Antibody Fv mutants against D-aminoacyl-tRNA deacylase

The target is D-aminoacyl-tRNA deacylase from leotiomyceta: MKAILQRVLSASVTVDKQLISSIGKGVLVFAAVAPGDTEKDVETLATKVLKMRLWDDEAGGRWKHNVQDIHGEVLCGA

The starting Fv has a heavy chain (HC) and a light chain (LC), each numbered sequentially: VH: QVQLQESGPGLVKPSQTLSLTCSFSGFSNVLMIYLIGWIRQPSGKGLEWLAHIELEDGPYYNPSLKSRLTISKDTSKNQVSLKITSVTAADTAVYFCARAVIPMRMFSSWGQGTLVTVSS VL: DIQMTQSTSSLSASVGDRVTITCRASQSISNNLNWYQQKPGKAVKLLIYMATSLQSGVPSRFSGSGSGTDYTLTISSLQQEDFATYFCQQSVNLPWTFGQGTKLEIK

All structures and binding outcomes here are computed predictions, with no measurements behind them.

Introduce HC S28Y/LC M50V and the result is a predicted decline in binding. In the starting design, which remains the reference, HC Ser28 grazes target Glu43, while LC Met50 lies against the target loop of Val33, Ala34 and Pro35. Valine may be too short to cover that loop, but the mutant cannot be placed reliably, and either mutation could be responsible.

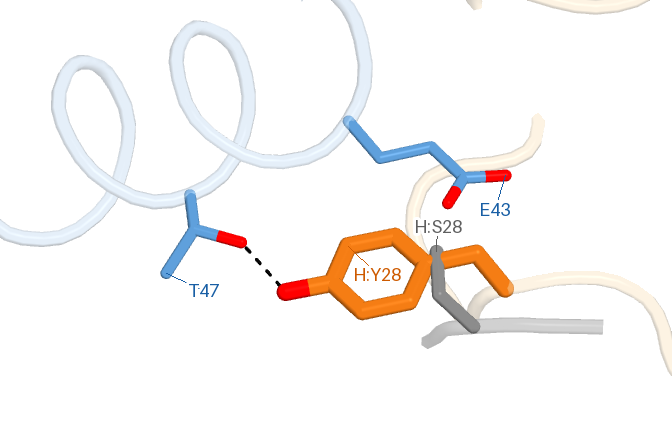
HC S28Y near target Glu43 and Thr47, with the old side chain gray, the new one orange and target residues blue. Throughout, dashed lines are the polar contacts of just the one model drawn; the text counts only contacts that most of the models share.

The mutant with HC M32F is predicted to outbind the reference, and replaces it. The methionine meets target Leu50 and Val74; phenylalanine keeps both and adds Ala46. A broad, rigid ring probably fills this nonpolar patch between helix and strand better than a flexible chain. Elsewhere, HC Asp57 and HC Gly58 engage target Ser21, and HC Tyr60 reaches target Ile20.

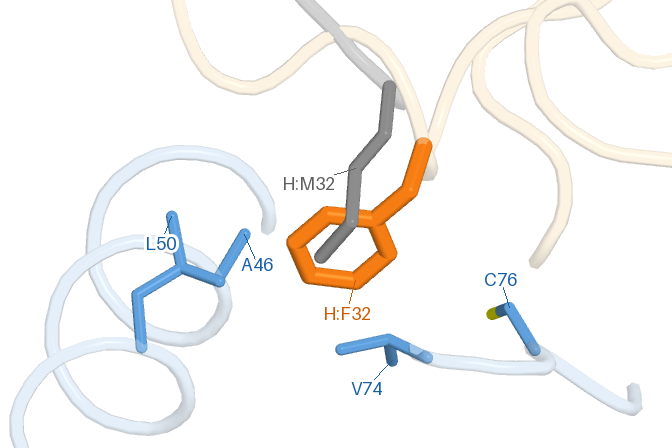
HC M32F with target Ala46, Leu50, Val74 and Cys76.

In predicted binding, the HC Y60N/P103L mutant is essentially unchanged, and it is not kept. HC Asn60 gives up the tyrosine's contact with target Ile20. HC Pro103 rests on target Ala31, Val42 and Cys76, whereas leucine only skims these and their neighbours. Hydrogen bonds to target Ser21 and Gln18 also disappear, so the contacts do not explain the even result.

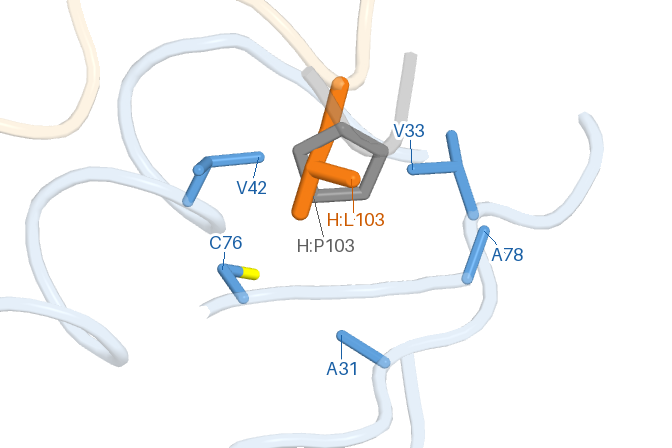
HC P103L with target Ala31, Val33, Val42, Cys76 and Ala78.

With HC I33M/Y34R, the Fv is expected to bind less tightly, and the reference stands. HC Ile33 contacts target Val42, Glu43 and Ala46; methionine trades Glu43 for Leu45 and Cys76. HC Tyr34 hydrogen-bonds to target Glu43, but arginine finds no lasting partner despite its complementary charge. That lost bond is a plausible cause, although the two mutations are not separated.

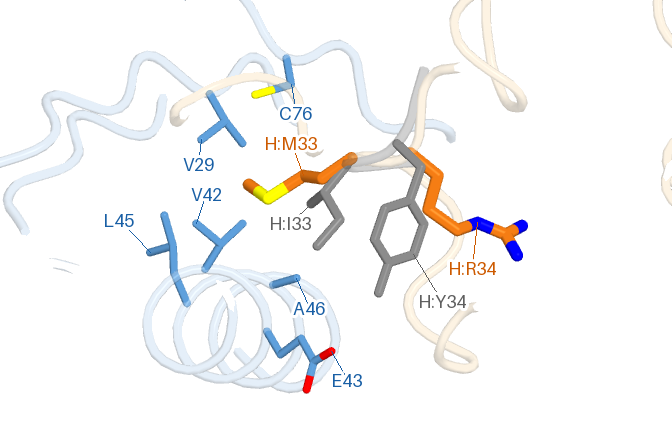
HC I33M/Y34R with target Val42, Glu43, Leu45, Ala46 and Cys76.

Introduce HC Y60F and the prediction is no real shift in binding, so tyrosine stays. Either ring lies against target Ile20, suggesting that the hydroxyl contributes little. The hydrogen bond from HC Lys66 to target Gln18 is lost at no evident cost.

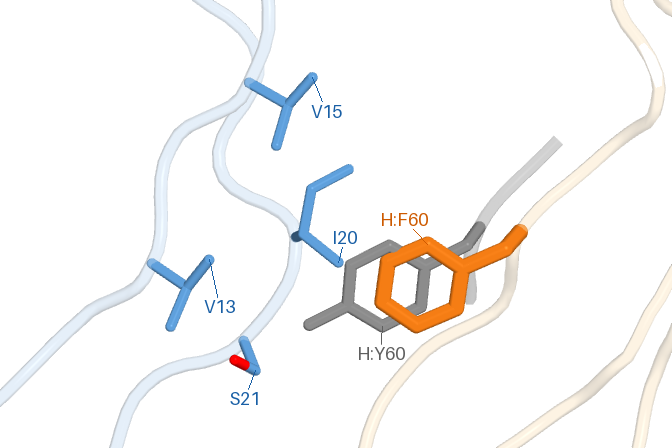
HC Y60F with target Val13, Val15, Ile20 and Ser21.

The mutant with HC S28K/R105Q roughly matches the reference in computed binding and is set aside. Lysine makes fuller contact with target Glu43 than serine does, though without a salt bridge, and glutamine sits more closely against target Ala78 than arginine. Firmer contact at these two spots seems to bring little net benefit.

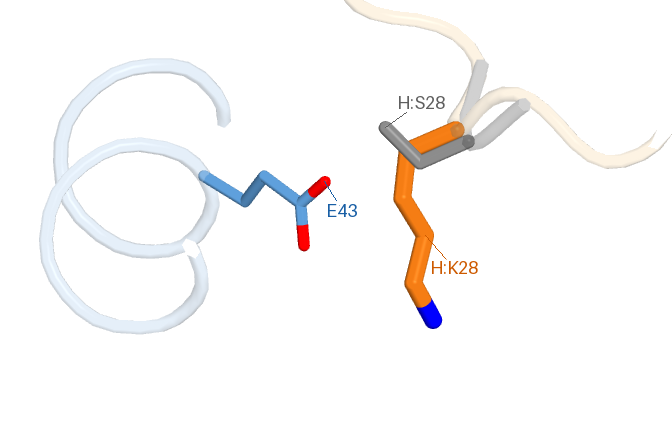
HC S28K with target Glu43.

Predicted binding of the HC F32L/S108A mutant is severely impaired, and neither mutation is kept. Leucine removes the ring that spans target Ala46, Leu50 and Val74, while alanine removes the hydroxyl that bonds to target Glu39. Either loss could matter, and no dependable model of the complex emerges to distinguish them.

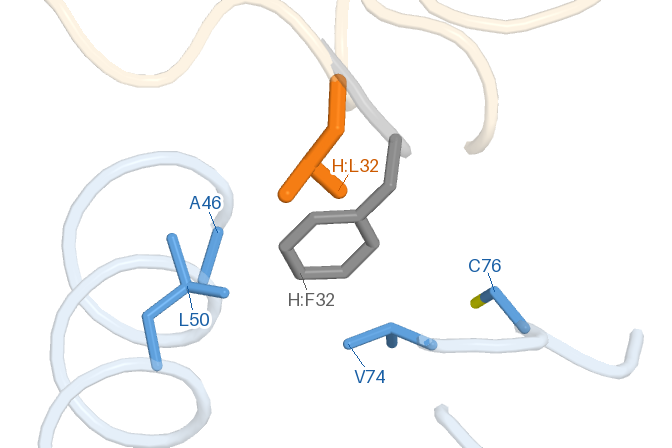
HC F32L with target Ala46, Leu50, Val74 and Cys76.

With HC P103N, the Fv is expected to bind less tightly, so proline stays. Its packing against target Ala31, Val42 and Cys76 gives way to glancing contact with Ala31 and Val33. HC Arg99 gains a salt bridge to target Glu43, but contacts with target Gln18, Ile20 and Ser21 are lost. Since leucine is tolerated here alongside HC Y60N, the likely difficulty is a polar amide on a nonpolar surface.

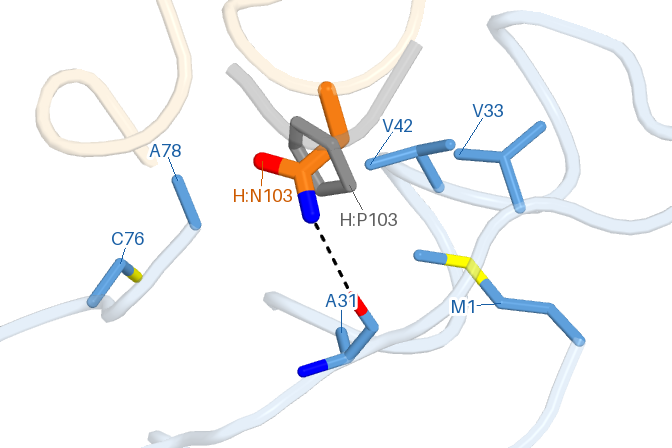
HC P103N with target Ala31, Val33, Val42 and Cys76.

Introduce HC Y60F/R99G and predicted binding falls steeply, leaving the reference in place. The mutant has no reliable bound arrangement. Because HC Y60F alone is about neutral, the loss points to HC R99G, which removes a salt bridge to target Glu39 and may also loosen the third HC binding loop.

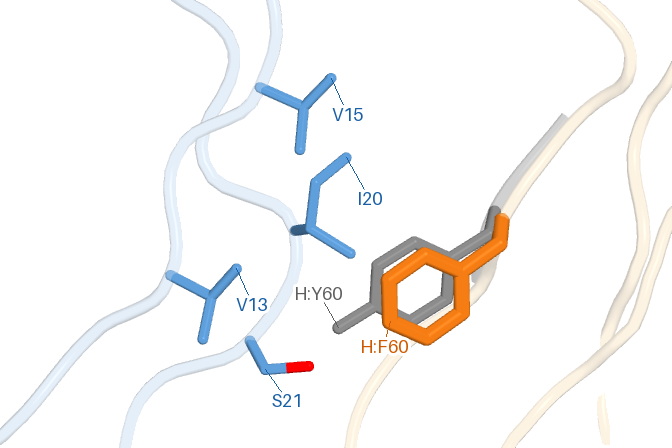
HC Y60F, laid onto the reference pose, with target Val13, Val15, Ile20 and Ser21.

The mutant with HC F32T/V101P is predicted to underperform the reference and is dropped. The small, polar threonine retains target Val74 but loses the ring's contacts with Ala46 and Leu50. Proline retains target Val42 but loses the valine's contact with Glu39. Both thin the coverage of the target helix, and HC Glu56 now lies near the like charge of target Glu73, so the cause may be shared.

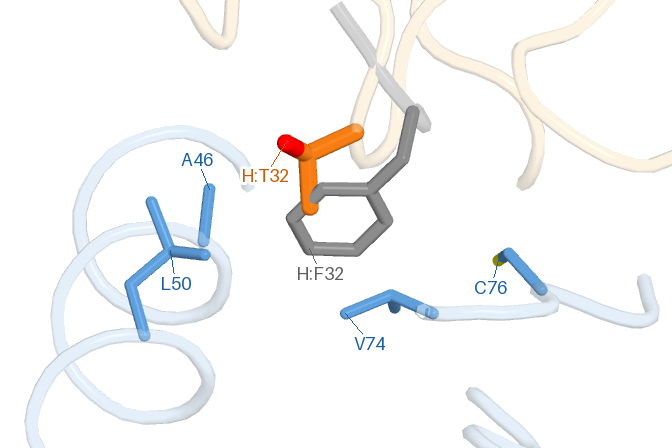
HC F32T with target Ala46, Leu50, Val74 and Cys76.

In modelled binding, the HC M104H mutant is greatly impaired, and methionine stays. HC Met104 lies across target Val33, Thr38, Glu39 and Val42, where a loop meets the helix. A rigid, more polar imidazole probably cannot follow that surface, although the mutant's placement is too uncertain to show this.

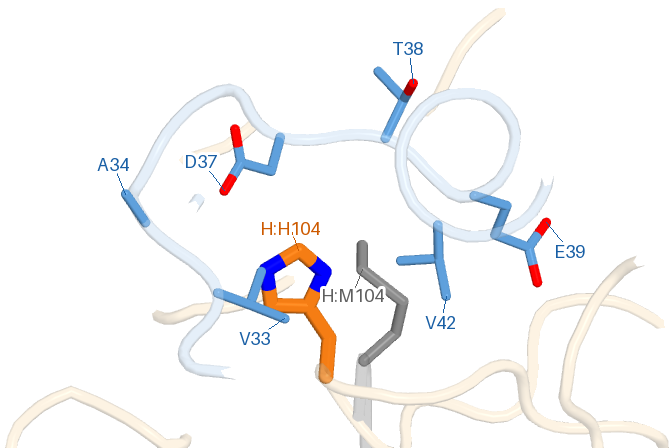
HC M104H, laid onto the reference pose, with target Val33, Thr38, Glu39 and Val42.

With HC I33V/D57E, the Fv is expected to bind more tightly, and it becomes the reference. Valine keeps only target Val42 of the isoleucine's partners, while HC Val30 and HC Arg99 take up contact with target Glu43, the latter by a salt bridge. Glutamate preserves the aspartate's contacts with target Ser21 and Leu75 and, being longer, reaches the Ser22 backbone with a hydrogen bond. HC Gly58 also pairs backbone to backbone with target Ile20. These polar links may explain the gain, which cannot be assigned to one mutation.

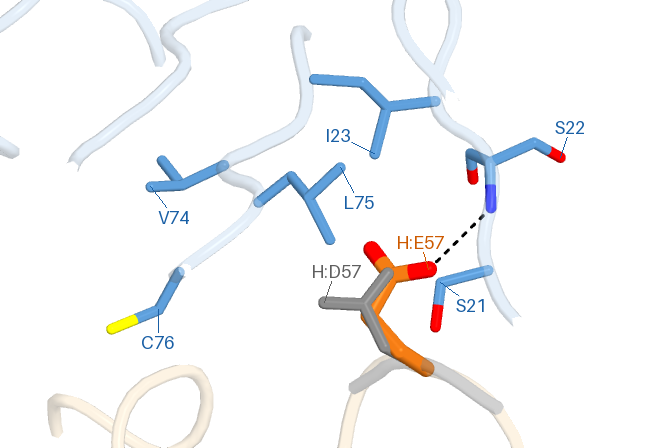
HC D57E with target Ser21, Ser22 and Leu75.

Introduce HC Y60W and computed binding declines, so the mutation is not kept. Tryptophan adds target Val15 to the tyrosine's contact with Ile20, but HC Glu57 and HC Gly58 lose their hydrogen bonds to target Ser22 and Ser21. As smaller residues are tolerated here, the bulky indole may be displacing its own loop.

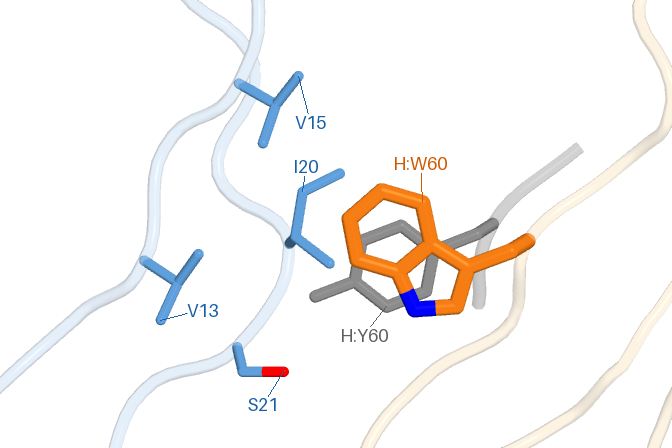
HC Y60W with target Val13, Val15, Ile20 and Ser21.

The mutant with HC I102V/LC Y49F is predicted to fall far short of the reference and is discarded. The shorter valine loses the isoleucine's hold on target Cys76 and Ala78, and phenylalanine lacks the hydroxyl that bonds to the backbone of target Asp37. Polar links to target Ile20, Ser22 and Glu43 also go, though HC Glu57 finds the target Cys76 backbone. Each small deletion removes a possible anchor, and their shares are unresolved.

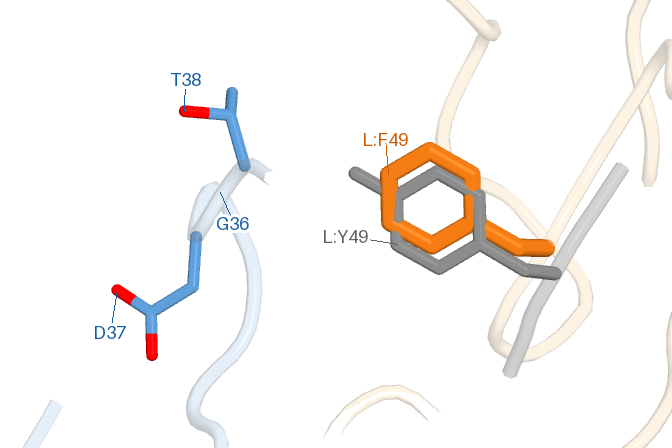
LC Y49F with target Gly36, Asp37 and Thr38.

Predicted binding of the HC E57G/LC M50W mutant is improved, making it the reference. Tryptophan covers target Val33, Ala34 and Pro35, as methionine does, and extends to Asp37. Glycine surrenders the glutamate's packing and its bond to target Ser22, merely brushing Ile20 and Ser21. Hydrogen bonds to the target backbone at Ile20 and Gly36 are lost too. The indole's broad face may outweigh these losses, or glycine may relax its loop; neither is tested alone.

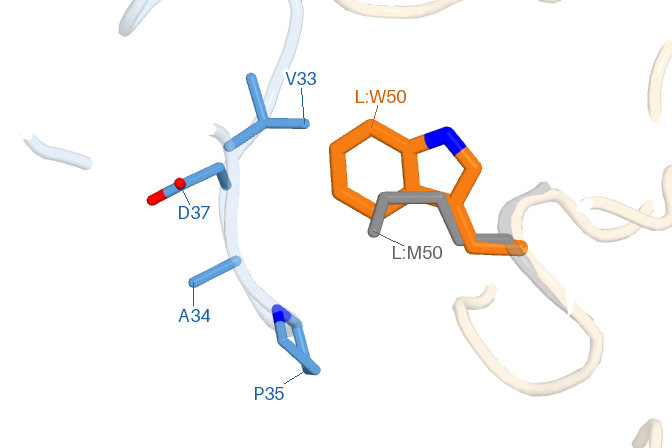
LC M50W with target Val33, Ala34, Pro35 and Asp37.

With HC V30I/E54F, the Fv is expected to bind far less tightly, and the reference stands. Isoleucine keeps the valine's contacts with target Ala46 and Thr47 but exchanges Glu43 for Leu50. HC Glu54 lightly meets target Ser21 and Cys76, whereas phenylalanine makes no consistent contact. HC Ile102, Pro103 and Met104 lose target Ala78, Cys76 and Glu39 respectively, suggesting that added bulk at one or both sites unseats their loop.

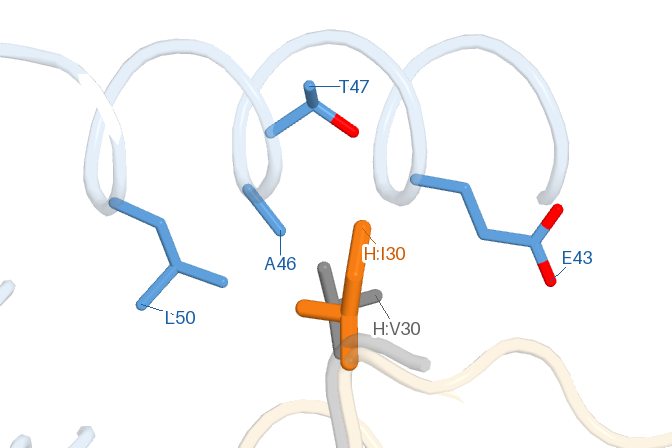
HC V30I with target Glu43, Ala46, Thr47 and Leu50.

The best design overall differs from the start by HC M32F/I33V/D57G and LC M50W. It is predicted to bind far better than the start, and its interface is modelled with moderate confidence.

Its sequence is: VH: QVQLQESGPGLVKPSQTLSLTCSFSGFSNVLFVYLIGWIRQPSGKGLEWLAHIELEGGPYYNPSLKSRLTISKDTSKNQVSLKITSVTAADTAVYFCARAVIPMRMFSSWGQGTLVTVSS VL: DIQMTQSTSSLSASVGDRVTITCRASQSISNNLNWYQQKPGKAVKLLIYWATSLQSGVPSRFSGSGSGTDYTLTISSLQQEDFATYFCQQSVNLPWTFGQGTKLEIK

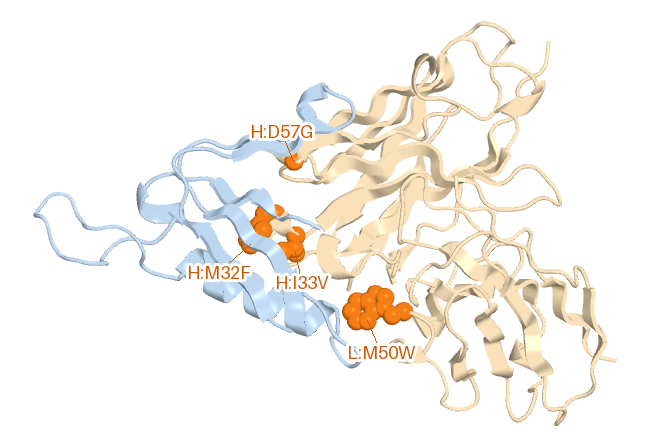
The final complex, with the target pale blue, the Fv pale orange and side chains that differ from the start as orange spheres.

The predictions favor a binder that covers the nonpolar surface on and beside the target helix while pairing with its glutamates. The covering comes from an aromatic ring at HC 32, against target Ala46, Val49, Leu50 and Val74, and from nonpolar side chains at HC 101 to 104, notably proline at HC 103 and flexible methionine at HC 104. The pairing comes from HC Arg99, which bridges target Glu39 and Glu43, supported by the hydroxyls of HC Ser108 and HC Tyr34. On the target loop from Val33 to Asp37, the favored combination is a broad aromatic at LC 50 and a hydrogen-bonding tyrosine at LC 49. The evidence for these two positions, as for the HC hydroxyls, comes from paired mutations.

The predictions disfavor removing the arginine at HC 99, placing asparagine at HC 103 or histidine at HC 104, and enlarging HC 60 to tryptophan. Double mutants that shrink HC 32, or enlarge HC 30 and HC 54 together, also fare poorly. Contacts along the target strand around Ile20 appear more negotiable than those around the helix.